Here is the target, a nuclear transport factor 2 family protein from unclassified Chloroflexota, or possibly one domain of it: MADNRTIVEQYLLAMSKNDIEAQERLLSDDFVEEYPQSGERIRGKDNRRGIIENYPGGTPQEASESGPSPKPPVITGAGDRFTATGQIKYPNGETWHAISLIEIRDGKINKLTSYFAAPFEAPAWRAPYVEKAAAGAQAR

And here is the starting design, a minibinder of 66 residues: QSLIEKIGEDEYIAAKVAFQQYKEAKKRGDEELAIRLFSIFKALAHGMTPEERRKALEELKEILRQ

Folding the sequences together gives this model.
């Protein structure tokens, strides 16, 4: 009998392999995924599969053209609630951040809440309080 | 109906066209254009703000006119 952390690990492994059938076996029948940034809700496995299969440029994995091995996600949490954080490197040089809140009920994932954060240039007003990674940053 | 009119009317087609153009630019070794086109594709495919999607679409149209 798999504990809930193992279920999360199995789900994320299936995601990394683009194994949709394995992913769906870990989702409940009343599964929901929310994208708070757009206000979208994906109700059910069939709608989720539709997004994956109809992604412009091929599947999301094919369209990302990320490196040969994505970094493993960082998983935190216990009980029936977990958070997974990871990065997606795209061919345009951008590293996006992915965050998913994962809820489990009766040994299945019944809810995901997912955020996909694009990089952006740091606003200038914060410069005195932060360090910049860019080579042009000057010591004070 | 021209390709430019089609992408103006259907953002799914626009995203697919942007990705196709990205692949062609990569194949030609035009790295600056490829980076630009992938950024356009991302904006259209992931639903950035309406303003960002509109800018990406207009930029794609400009590229196709050349």
């Amino acid at each position: 009998m798999a504990d809930n952390r193992t279920i999360v690990e199995q789900y994320l492994l299936a995601m990394s392999k683009n194994d949709i059938e394995a992913q769906e076996r870990l989702l409940s029948d009343d599964f929901v995924e929310e994208y708070p940034q757009s206000g979208e809700r994906i109700r059910g496995k069939d709608n989720r599969r539709g997004i994956i299969e109809n992604y412009p440029g091929g599947t999301p994995q094919e369209a990302s053209e990320s490196g040969p091995s994505p970094k493993p996600p960082v998983i935190t949490g216990a009980g029936d609630r977990f958070t997974a954080t990871g990065q997606i490197k795209y061919p345009n040089g951008e590293t996006w951040h992915a965050i998913s809140l994962i809820e489990i009920r009766d040994g299945k994932i019944n809810k995901l809440t997912s955020y996909f954060a694009a990089p952006f240039e740091a606003p200038a007003w914060r410069a005195p309080y932060v360090e910049k990674a860019a080579a042009g940053a000057q010591a004070r | 109906q021209s390709l430019i009119e089609k992408i103006g009317e259907d953002e799914y087609i626009a995203a697919k066209v942007a990705f196709q153009q990205y692949k062609e630019a990569k194949k030609r070794g035009d790295e600056e254009l490829a980076i630009r086109l992938f950024s356009i594709f991302k904006a259209l495919a992931h639903g950035m703000t309406p303003e960002e999607r509109r800018k990406a679409l207009e930029e794609l149209k400009e590229i196709l006119r050349q």

Let's get our bearings on the target. Much of the site lay in loops: a stretch running through Tyr55, Pro56, Gly57 and Gly58, then Glu65, and then Pro91 and Asn92. Helices supplied Asn54, Glu62 and Ala63, and strands supplied the aromatic rings of Tyr90, Trp96 and Phe116.

The binder faced this surface with its second and third helices. From the second, Tyr12, Ala15 and Lys16 gathered around the target's Pro56, and Tyr12 also made a hydrogen bond to the backbone of the target's Asn54. Farther along, the binder's Phe19 met the target's Gly57 and Ala63, and its Tyr22 met the target's Glu65 and Pro91.

From the third helix, Ile35, Phe38 and Ser39 converged on the target's Asn92, while Phe41 lay against the target's Tyr55, Pro56 and Ala63. The binder's Lys42 reached the target's Tyr90 and Trp96, and its His46 hydrogen-bonded to the target's Tyr55. Just beyond that helix, in a loop, the binder's Met48 touched the target's Trp96.

Every structure you'll hear about was a model, and every verdict on binding came from a calculation rather than a measurement. Each trial mutated the running best, initially the starting design, and was compared with it.

## Trial 1: Phe38Met

We begin in the binder's third helix with Phe38Met, which left predicted binding about the same. The phenylalanine had rested against the target's Tyr90, Pro91 and Asn92. Methionine still reached the proline and asparagine, but let go of the tyrosine. Elsewhere, the binder's Phe19 picked up the target's Glu62, and its Phe41 lost the target's Ala63. A long, flexible, nonpolar chain could apparently cover much of what the ring had covered. With nothing gained overall, Phe38 stayed.

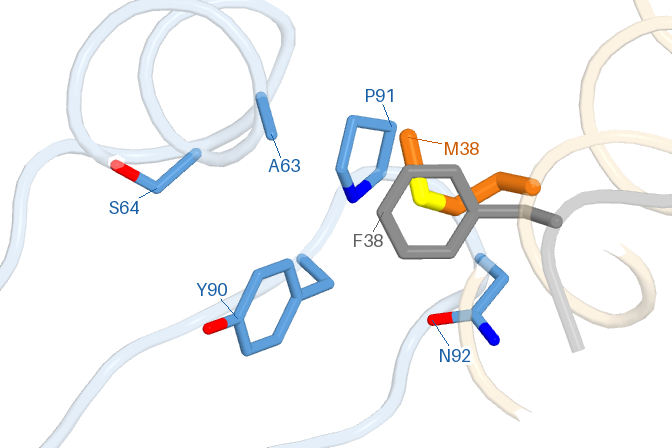
Phe38Met near the target's Tyr90, Pro91 and Asn92, with the old side chain in gray, the new one in orange and target residues in blue. Each close-up shows one of several predicted models, with close polar atoms joined by dashes; the text goes by what most predictions agree on, which may be fewer bonds.

## Trial 2: Phe38Leu

With Phe38Leu, the modelled interaction got weaker. Leucine touched only the target's Asn92, giving up Tyr90 and Pro91, and the whole binder shifted. Its Ile35 and Ser39 lost their hold on the target's Asn92, and its Phe19 left the target's Ala63. There were gains too: a salt bridge from the binder's Lys42 to the target's Glu94, and contact between the binder's His46 and the target's Tyr90. They did not make up the difference.

Why would leucine fare worse than methionine? Probably because its shorter, branched chain could not span the same surface. The starting design remained the running best.

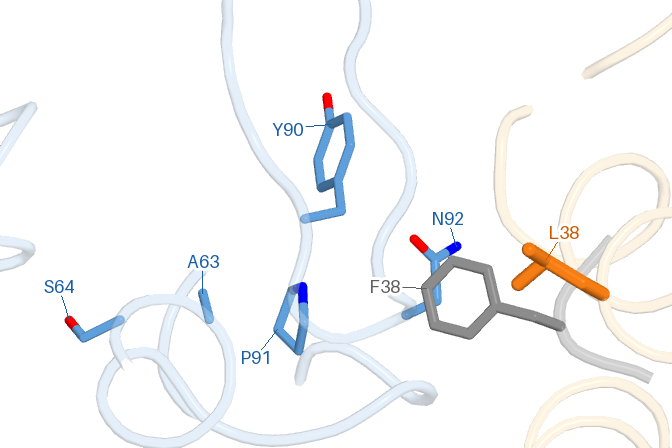
Phe38Leu beside the target's Tyr90, Pro91 and Asn92.

## Trial 3: His46Phe

His46Phe, toward the end of the third helix, was favored by the calculation. Histidine had both touched the target's Tyr55 and hydrogen-bonded to it. Phenylalanine kept the ring contact but could not make the bond, and the binder's Phe41 also lost the target's Ala63. So the contacts alone don't explain the gain, although a more hydrophobic ring may have been easier to bury beside a tyrosine. This variant became the running best.

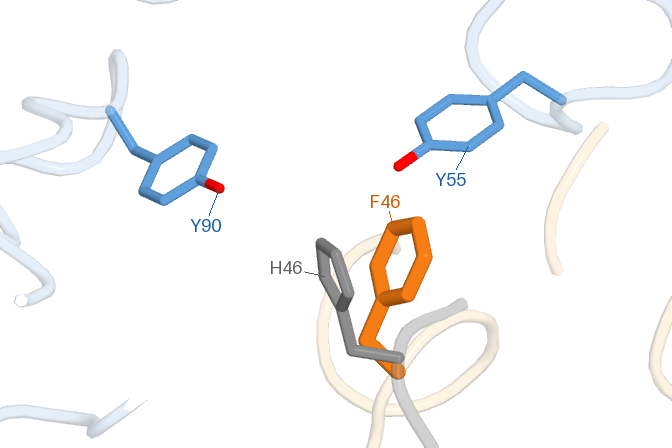
His46Phe with the target's Tyr55 and Tyr90.

## Trial 4: Lys42Met

One helical turn back, Lys42Met made no real difference to the modelled interface. Lysine had lain against the target's Tyr90 and Trp96, and methionine did likewise, while the binder's Phe46 gained contact with that tryptophan. Remember that most of a lysine side chain is hydrocarbon. The result suggested that this stalk mattered more to the aromatic rings than the positive charge at its tip. Lys42 was kept.

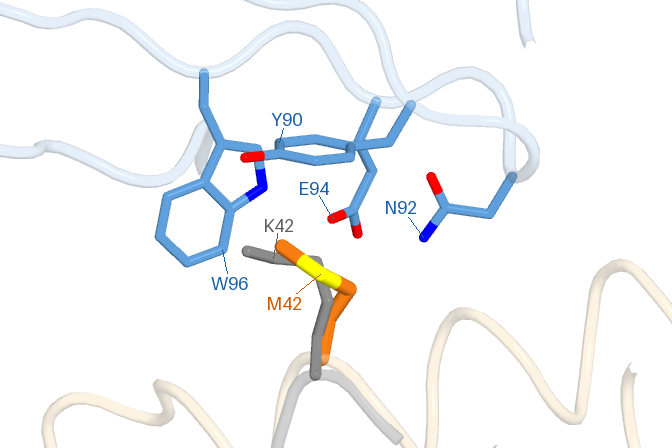
Lys42Met among the target's Tyr90, Asn92, Glu94 and Trp96.

## Trial 5: Tyr12Asp

Over in the second helix, Tyr12Asp weakened predicted binding. Tyrosine had covered the target's Pro56 and hydrogen-bonded to the backbone of its Asn54, whereas aspartate made no lasting contact with the target. The binder's Ala15 and Lys16 came away from that proline too, though its Ala45 now touched it. Aromatic faces pair well with proline rings, and a short, charged side chain was likely a poor substitute. The mutation was dropped.

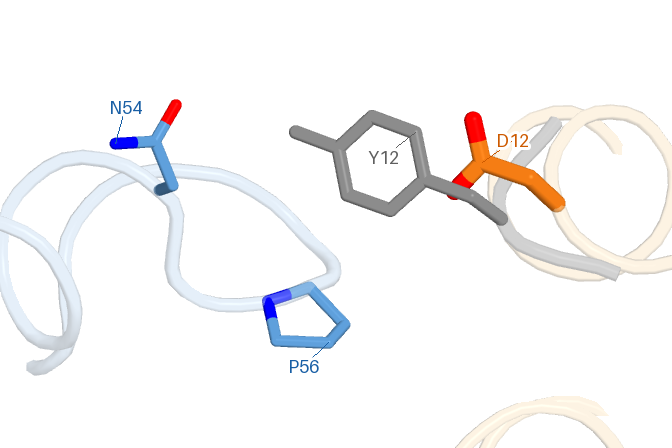
Tyr12Asp near the target's Asn54 and Pro56.

## Trial 6: Lys23Tyr and Ser39Lys

Lys23Tyr and Ser39Lys went in together, and the calculation strongly disfavored the pair. Lys23, in the second helix, had had no steady partner on the target; Ser39, in the third, had hydrogen-bonded to the target's Asn92. The variant could not be placed reliably, so its contacts were unknown. A long lysine might have crowded the space where serine fitted, but the new tyrosine could also have been responsible. Neither was carried forward.

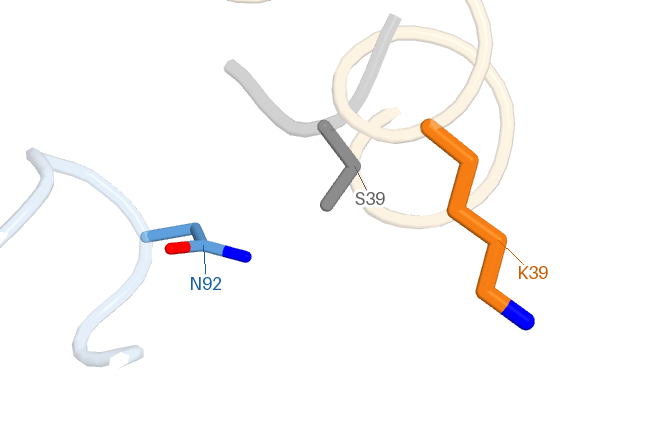
Ser39Lys next to the target's Asn92.

## Trial 7: Phe19Val and Lys42Glu

Predicted binding was far weaker with Phe19Val and Lys42Glu. In the running best, Phe19 had lain over the target's Gly57, and Lys42 against the target's Tyr90 and Trp96. Afterward, no trustworthy arrangement of the complex emerged. Valine may have been too short to reach the glycine, and glutamate may have put an unwelcome negative charge beside the rings and near the target's Glu94. We can't divide the blame, and both were discarded.

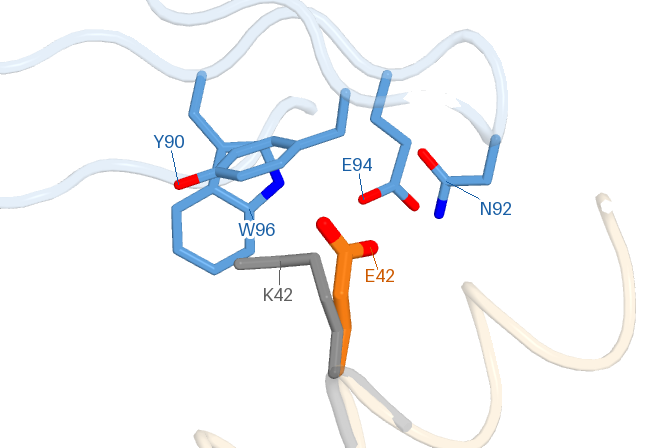
Lys42Glu, with the variant laid onto the earlier design's pose, near the target's Tyr90, Asn92, Glu94 and Trp96.

## Trial 8: Lys27Ala

The calculation was indifferent to Lys27Ala. This position in the second helix sat away from the target, and neither side chain made steady contact with it. Presumably the interface had little to lose or gain there. The running best stood.

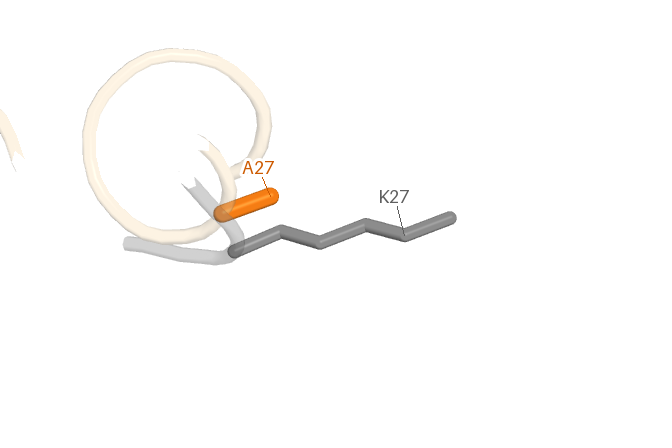
Lys27Ala, with no target residue close enough to be drawn.

## Trial 9: Tyr12Leu and Phe38Ile

Under Tyr12Leu and Phe38Ile, the modelled interface deteriorated sharply. Tyr12 had engaged the target's Asn54 and Pro56, and Phe38 the target's Tyr90, Pro91 and Asn92. With both rings replaced by smaller, branched side chains, the binder's position became too uncertain to read contacts from. Loosening separate parts of the interface at once was a plausible cause, though this trial could not separate the mutations. Both rings were retained.

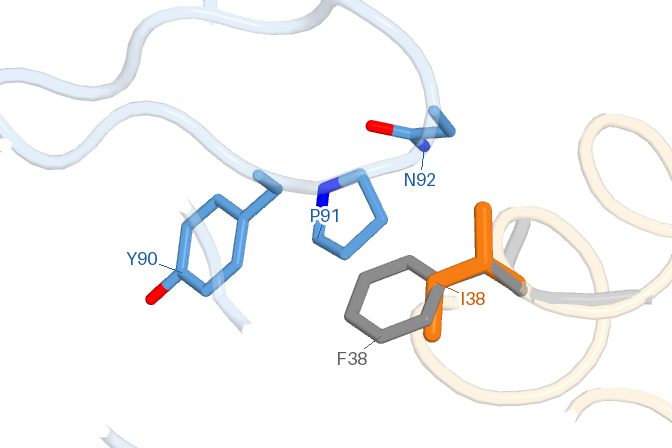
Phe38Ile, with the variant laid onto the earlier design's pose, beside the target's Tyr90, Pro91 and Asn92.

## Trial 10: Lys23Ala

Lys23Ala, in the second helix, left the modelled interaction essentially unchanged. Although the target's Glu62 was nearby, the lysine had not held a steady contact, and neither did alanine. This design evidently did not need the lysine, but it gained nothing from removing it, so Lys23 stayed.

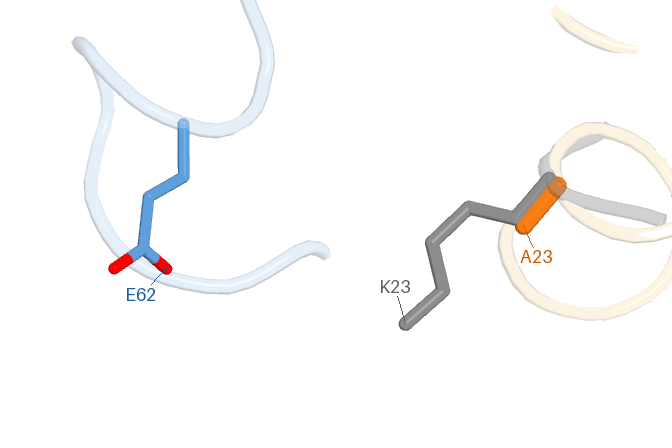
Lys23Ala near the target's Glu62.

## Trial 11: Phe19Leu and Ser39Gly

Combining Phe19Leu with Ser39Gly made predicted binding much weaker. Phe19 had covered the target's Gly57, and Ser39 had hydrogen-bonded to the target's Asn92; the variant gave no dependable model of the complex. Leucine lacks a flat face to lay over a glycine backbone, while glycine has no hydroxyl and tends to destabilize helices. Either mutation, or both, could have mattered. Neither was kept.

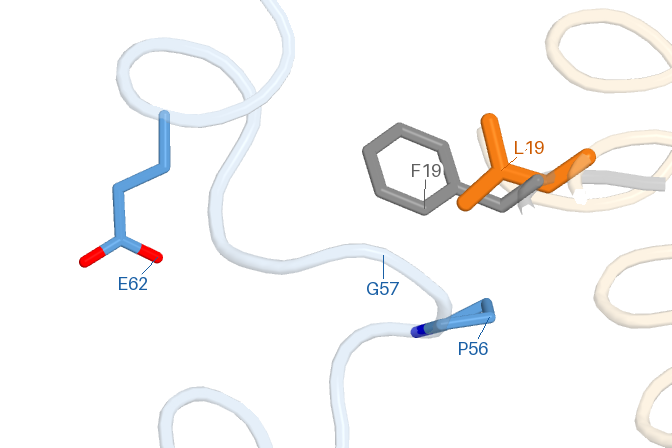
Phe19Leu beside the target's Pro56, Gly57 and Glu62.

## Trial 12: Met48Pro

In the loop after the third helix, Met48Pro improved the modelled interface. Methionine had touched the target's Trp96 at the start, but in the running best it had no steady contact, and proline made none either. Contacts therefore offered no explanation. Proline restricts the backbone, so it may have steadied the loop and the adjoining helix, but that is conjecture. The new running best carried Phe46 and Pro48.

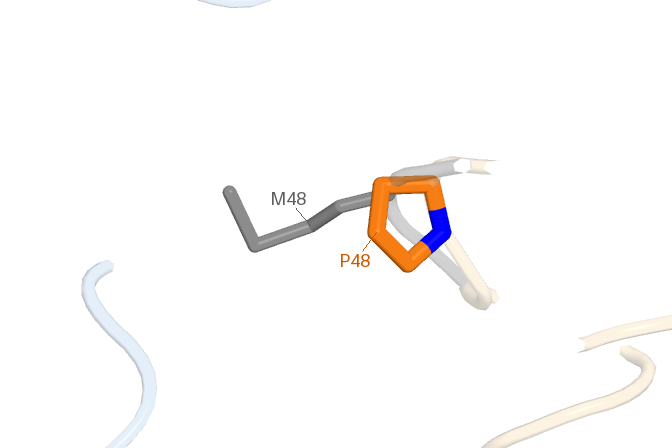
Met48Pro, with no target residue near enough to appear.

## Trial 13: Tyr12His

Back in the second helix, Tyr12His was disfavored by the calculation. Like tyrosine, histidine touched the target's Pro56 and hydrogen-bonded to the backbone of its Asn54. Notice that the same partners did not guarantee the same outcome. Perhaps the smaller, more polar ring covered the proline less well, or made the bond with poorer geometry. Tyr12 remained.

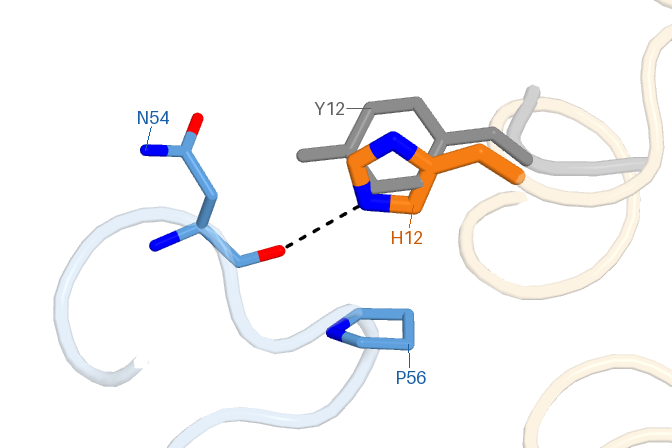
Tyr12His with the target's Asn54 and Pro56.

## Trial 14: Tyr12Phe

The modelled interaction also weakened with Tyr12Phe. Phenylalanine stayed against the target's Pro56 but, lacking the hydroxyl, lost the hydrogen bond to the target's Asn54 backbone. Put this beside histidine, which had kept the bond and still fallen short, and the position seemed to need tyrosine's particular combination of a broad ring and a well-placed donor. The running best was unchanged.

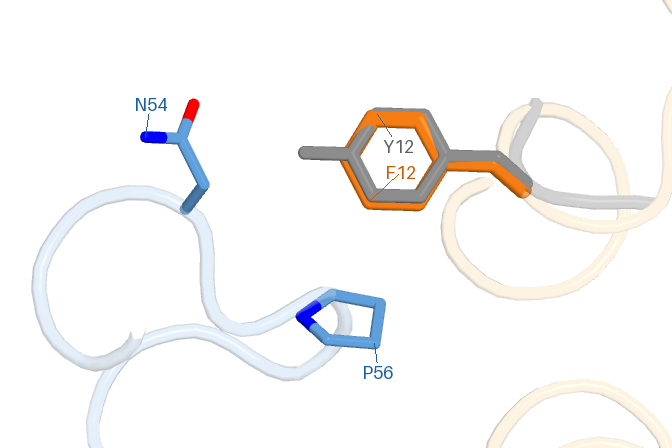
Tyr12Phe alongside the target's Asn54 and Pro56.

## Trial 15: Lys42Met and Phe46His

Lys42Met and Phe46His, both in the third helix, together gave stronger predicted binding. Methionine preserved lysine's contacts with the target's Tyr90 and Trp96. Where phenylalanine had touched only the target's Tyr55, histidine regained the hydrogen bond to it and also met the target's Trp96 and Phe116.

Recall that Met42 alone had been neutral, and that phenylalanine had beaten histidine beside Lys42. Perhaps an uncharged neighbor let histidine settle farther among the aromatic rings. But those earlier trials lacked Pro48, so neither mutation could claim the credit alone. Both joined Pro48 in the running best.

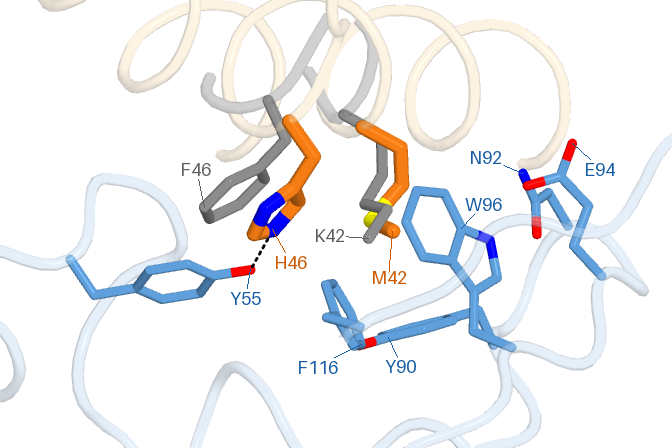
Lys42Met and Phe46His with the target's Tyr55, Tyr90, Trp96 and Phe116.

## Trial 16: His46Trp

His46Trp came out about level in the calculation. Tryptophan reproduced histidine's hydrogen bond to the target's Tyr55 and its contacts with the target's Tyr55, Trp96 and Phe116. Both side chains offer an aromatic face and a ring NH, which may be why they were interchangeable here. The extra bulk brought no evident advantage, and His46 stayed.

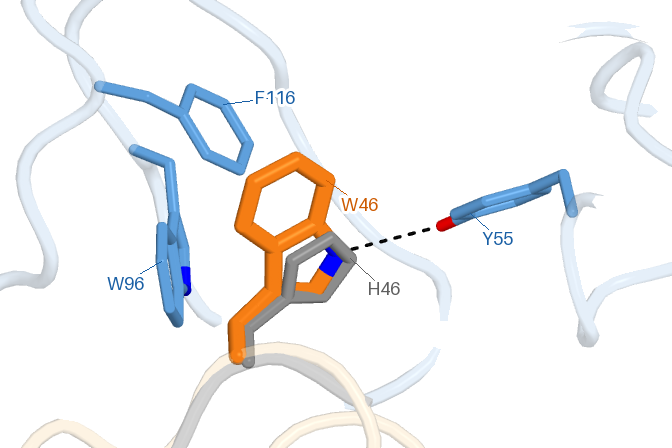
His46Trp among the target's Tyr55, Trp96 and Phe116.

## Trial 17: Tyr12Leu

Tyr12Leu, this time by itself, made the modelled interface deteriorate. Leucine still touched the target's Pro56, but it could not replace tyrosine's hydrogen bond to the target's Asn54 backbone. As with phenylalanine, nonpolar contact alone appeared insufficient. The running best kept its tyrosine.

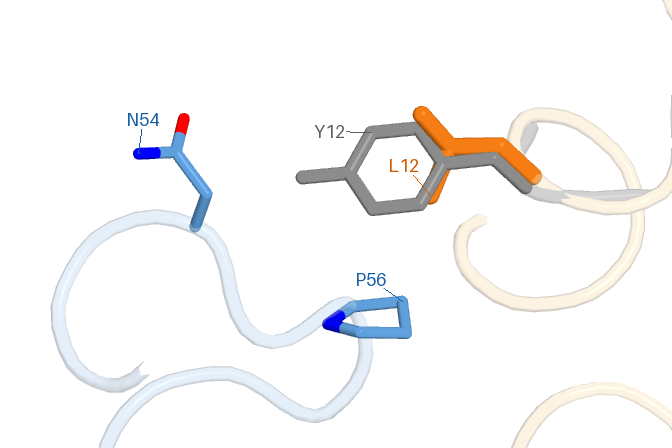
Tyr12Leu close to the target's Asn54 and Pro56.

## Trial 18: Ala15Leu

With Ala15Leu, in the second helix, predicted binding was weaker. Leucine touched the target's Pro56, as alanine had, but over in the third helix the binder's His46 no longer nestled against the target's Tyr55. The larger side chain may have acted as a wedge in a space that was already snug. Ala15 was retained.

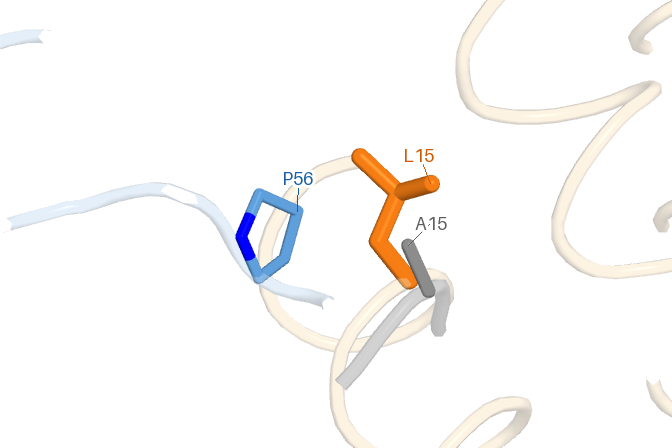
Ala15Leu against the target's Pro56.

## The overall best

That brings us to the overall best, the design from trial 15: QSLIEKIGEDEYIAAKVAFQQYKEAKKRGDEELAIRLFSIFMALAHGPTPEERRKALEELKEILRQ

Its predicted binding was far stronger than the starting design's, and its interface was modelled with confidence. Yet it differed only by Lys42Met and Met48Pro, since position 46 had returned to histidine. In this model, the binder's Phe19 lay against the target's Gly57, Gly58 and Glu62, and its Lys23 formed a salt bridge with that glutamate.

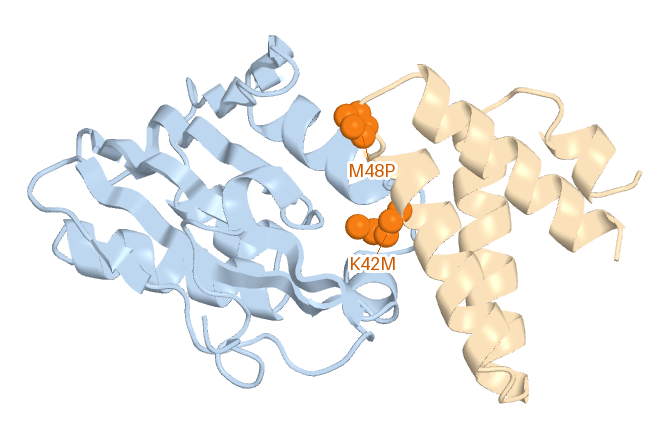
The whole final complex, with the target in pale blue, the binder in pale orange and the side chains that differ from the start as orange spheres.

So what did this target want from a binder? Around the target's Pro56, the predictions favored tyrosine at binder position 12, covering the proline and bonding to the Asn54 backbone, with a small alanine at 15. Against the target's Tyr90, Pro91 and Asn92, they favored phenylalanine at binder position 38, with methionine tolerated.

For the target's aromatic patch of Tyr55, Tyr90, Trp96 and Phe116, they favored methionine at binder position 42 together with a hydrogen-bonding ring at 46, either histidine or tryptophan. Proline was preferred in the binder's loop at 48, despite making no steady contact. The binder's Phe19 and Ser39 looked worth preserving, though they were only ever changed in pairs of mutations, and its Lys16, Tyr22, Ile35 and Phe41 made contact but went untested.

As for what to avoid, the predictions argued against aspartate, histidine, phenylalanine or leucine at binder position 12, leucine's bulk at 15, a shorter, branched side chain at 38 and, more tentatively, a negative charge at 42.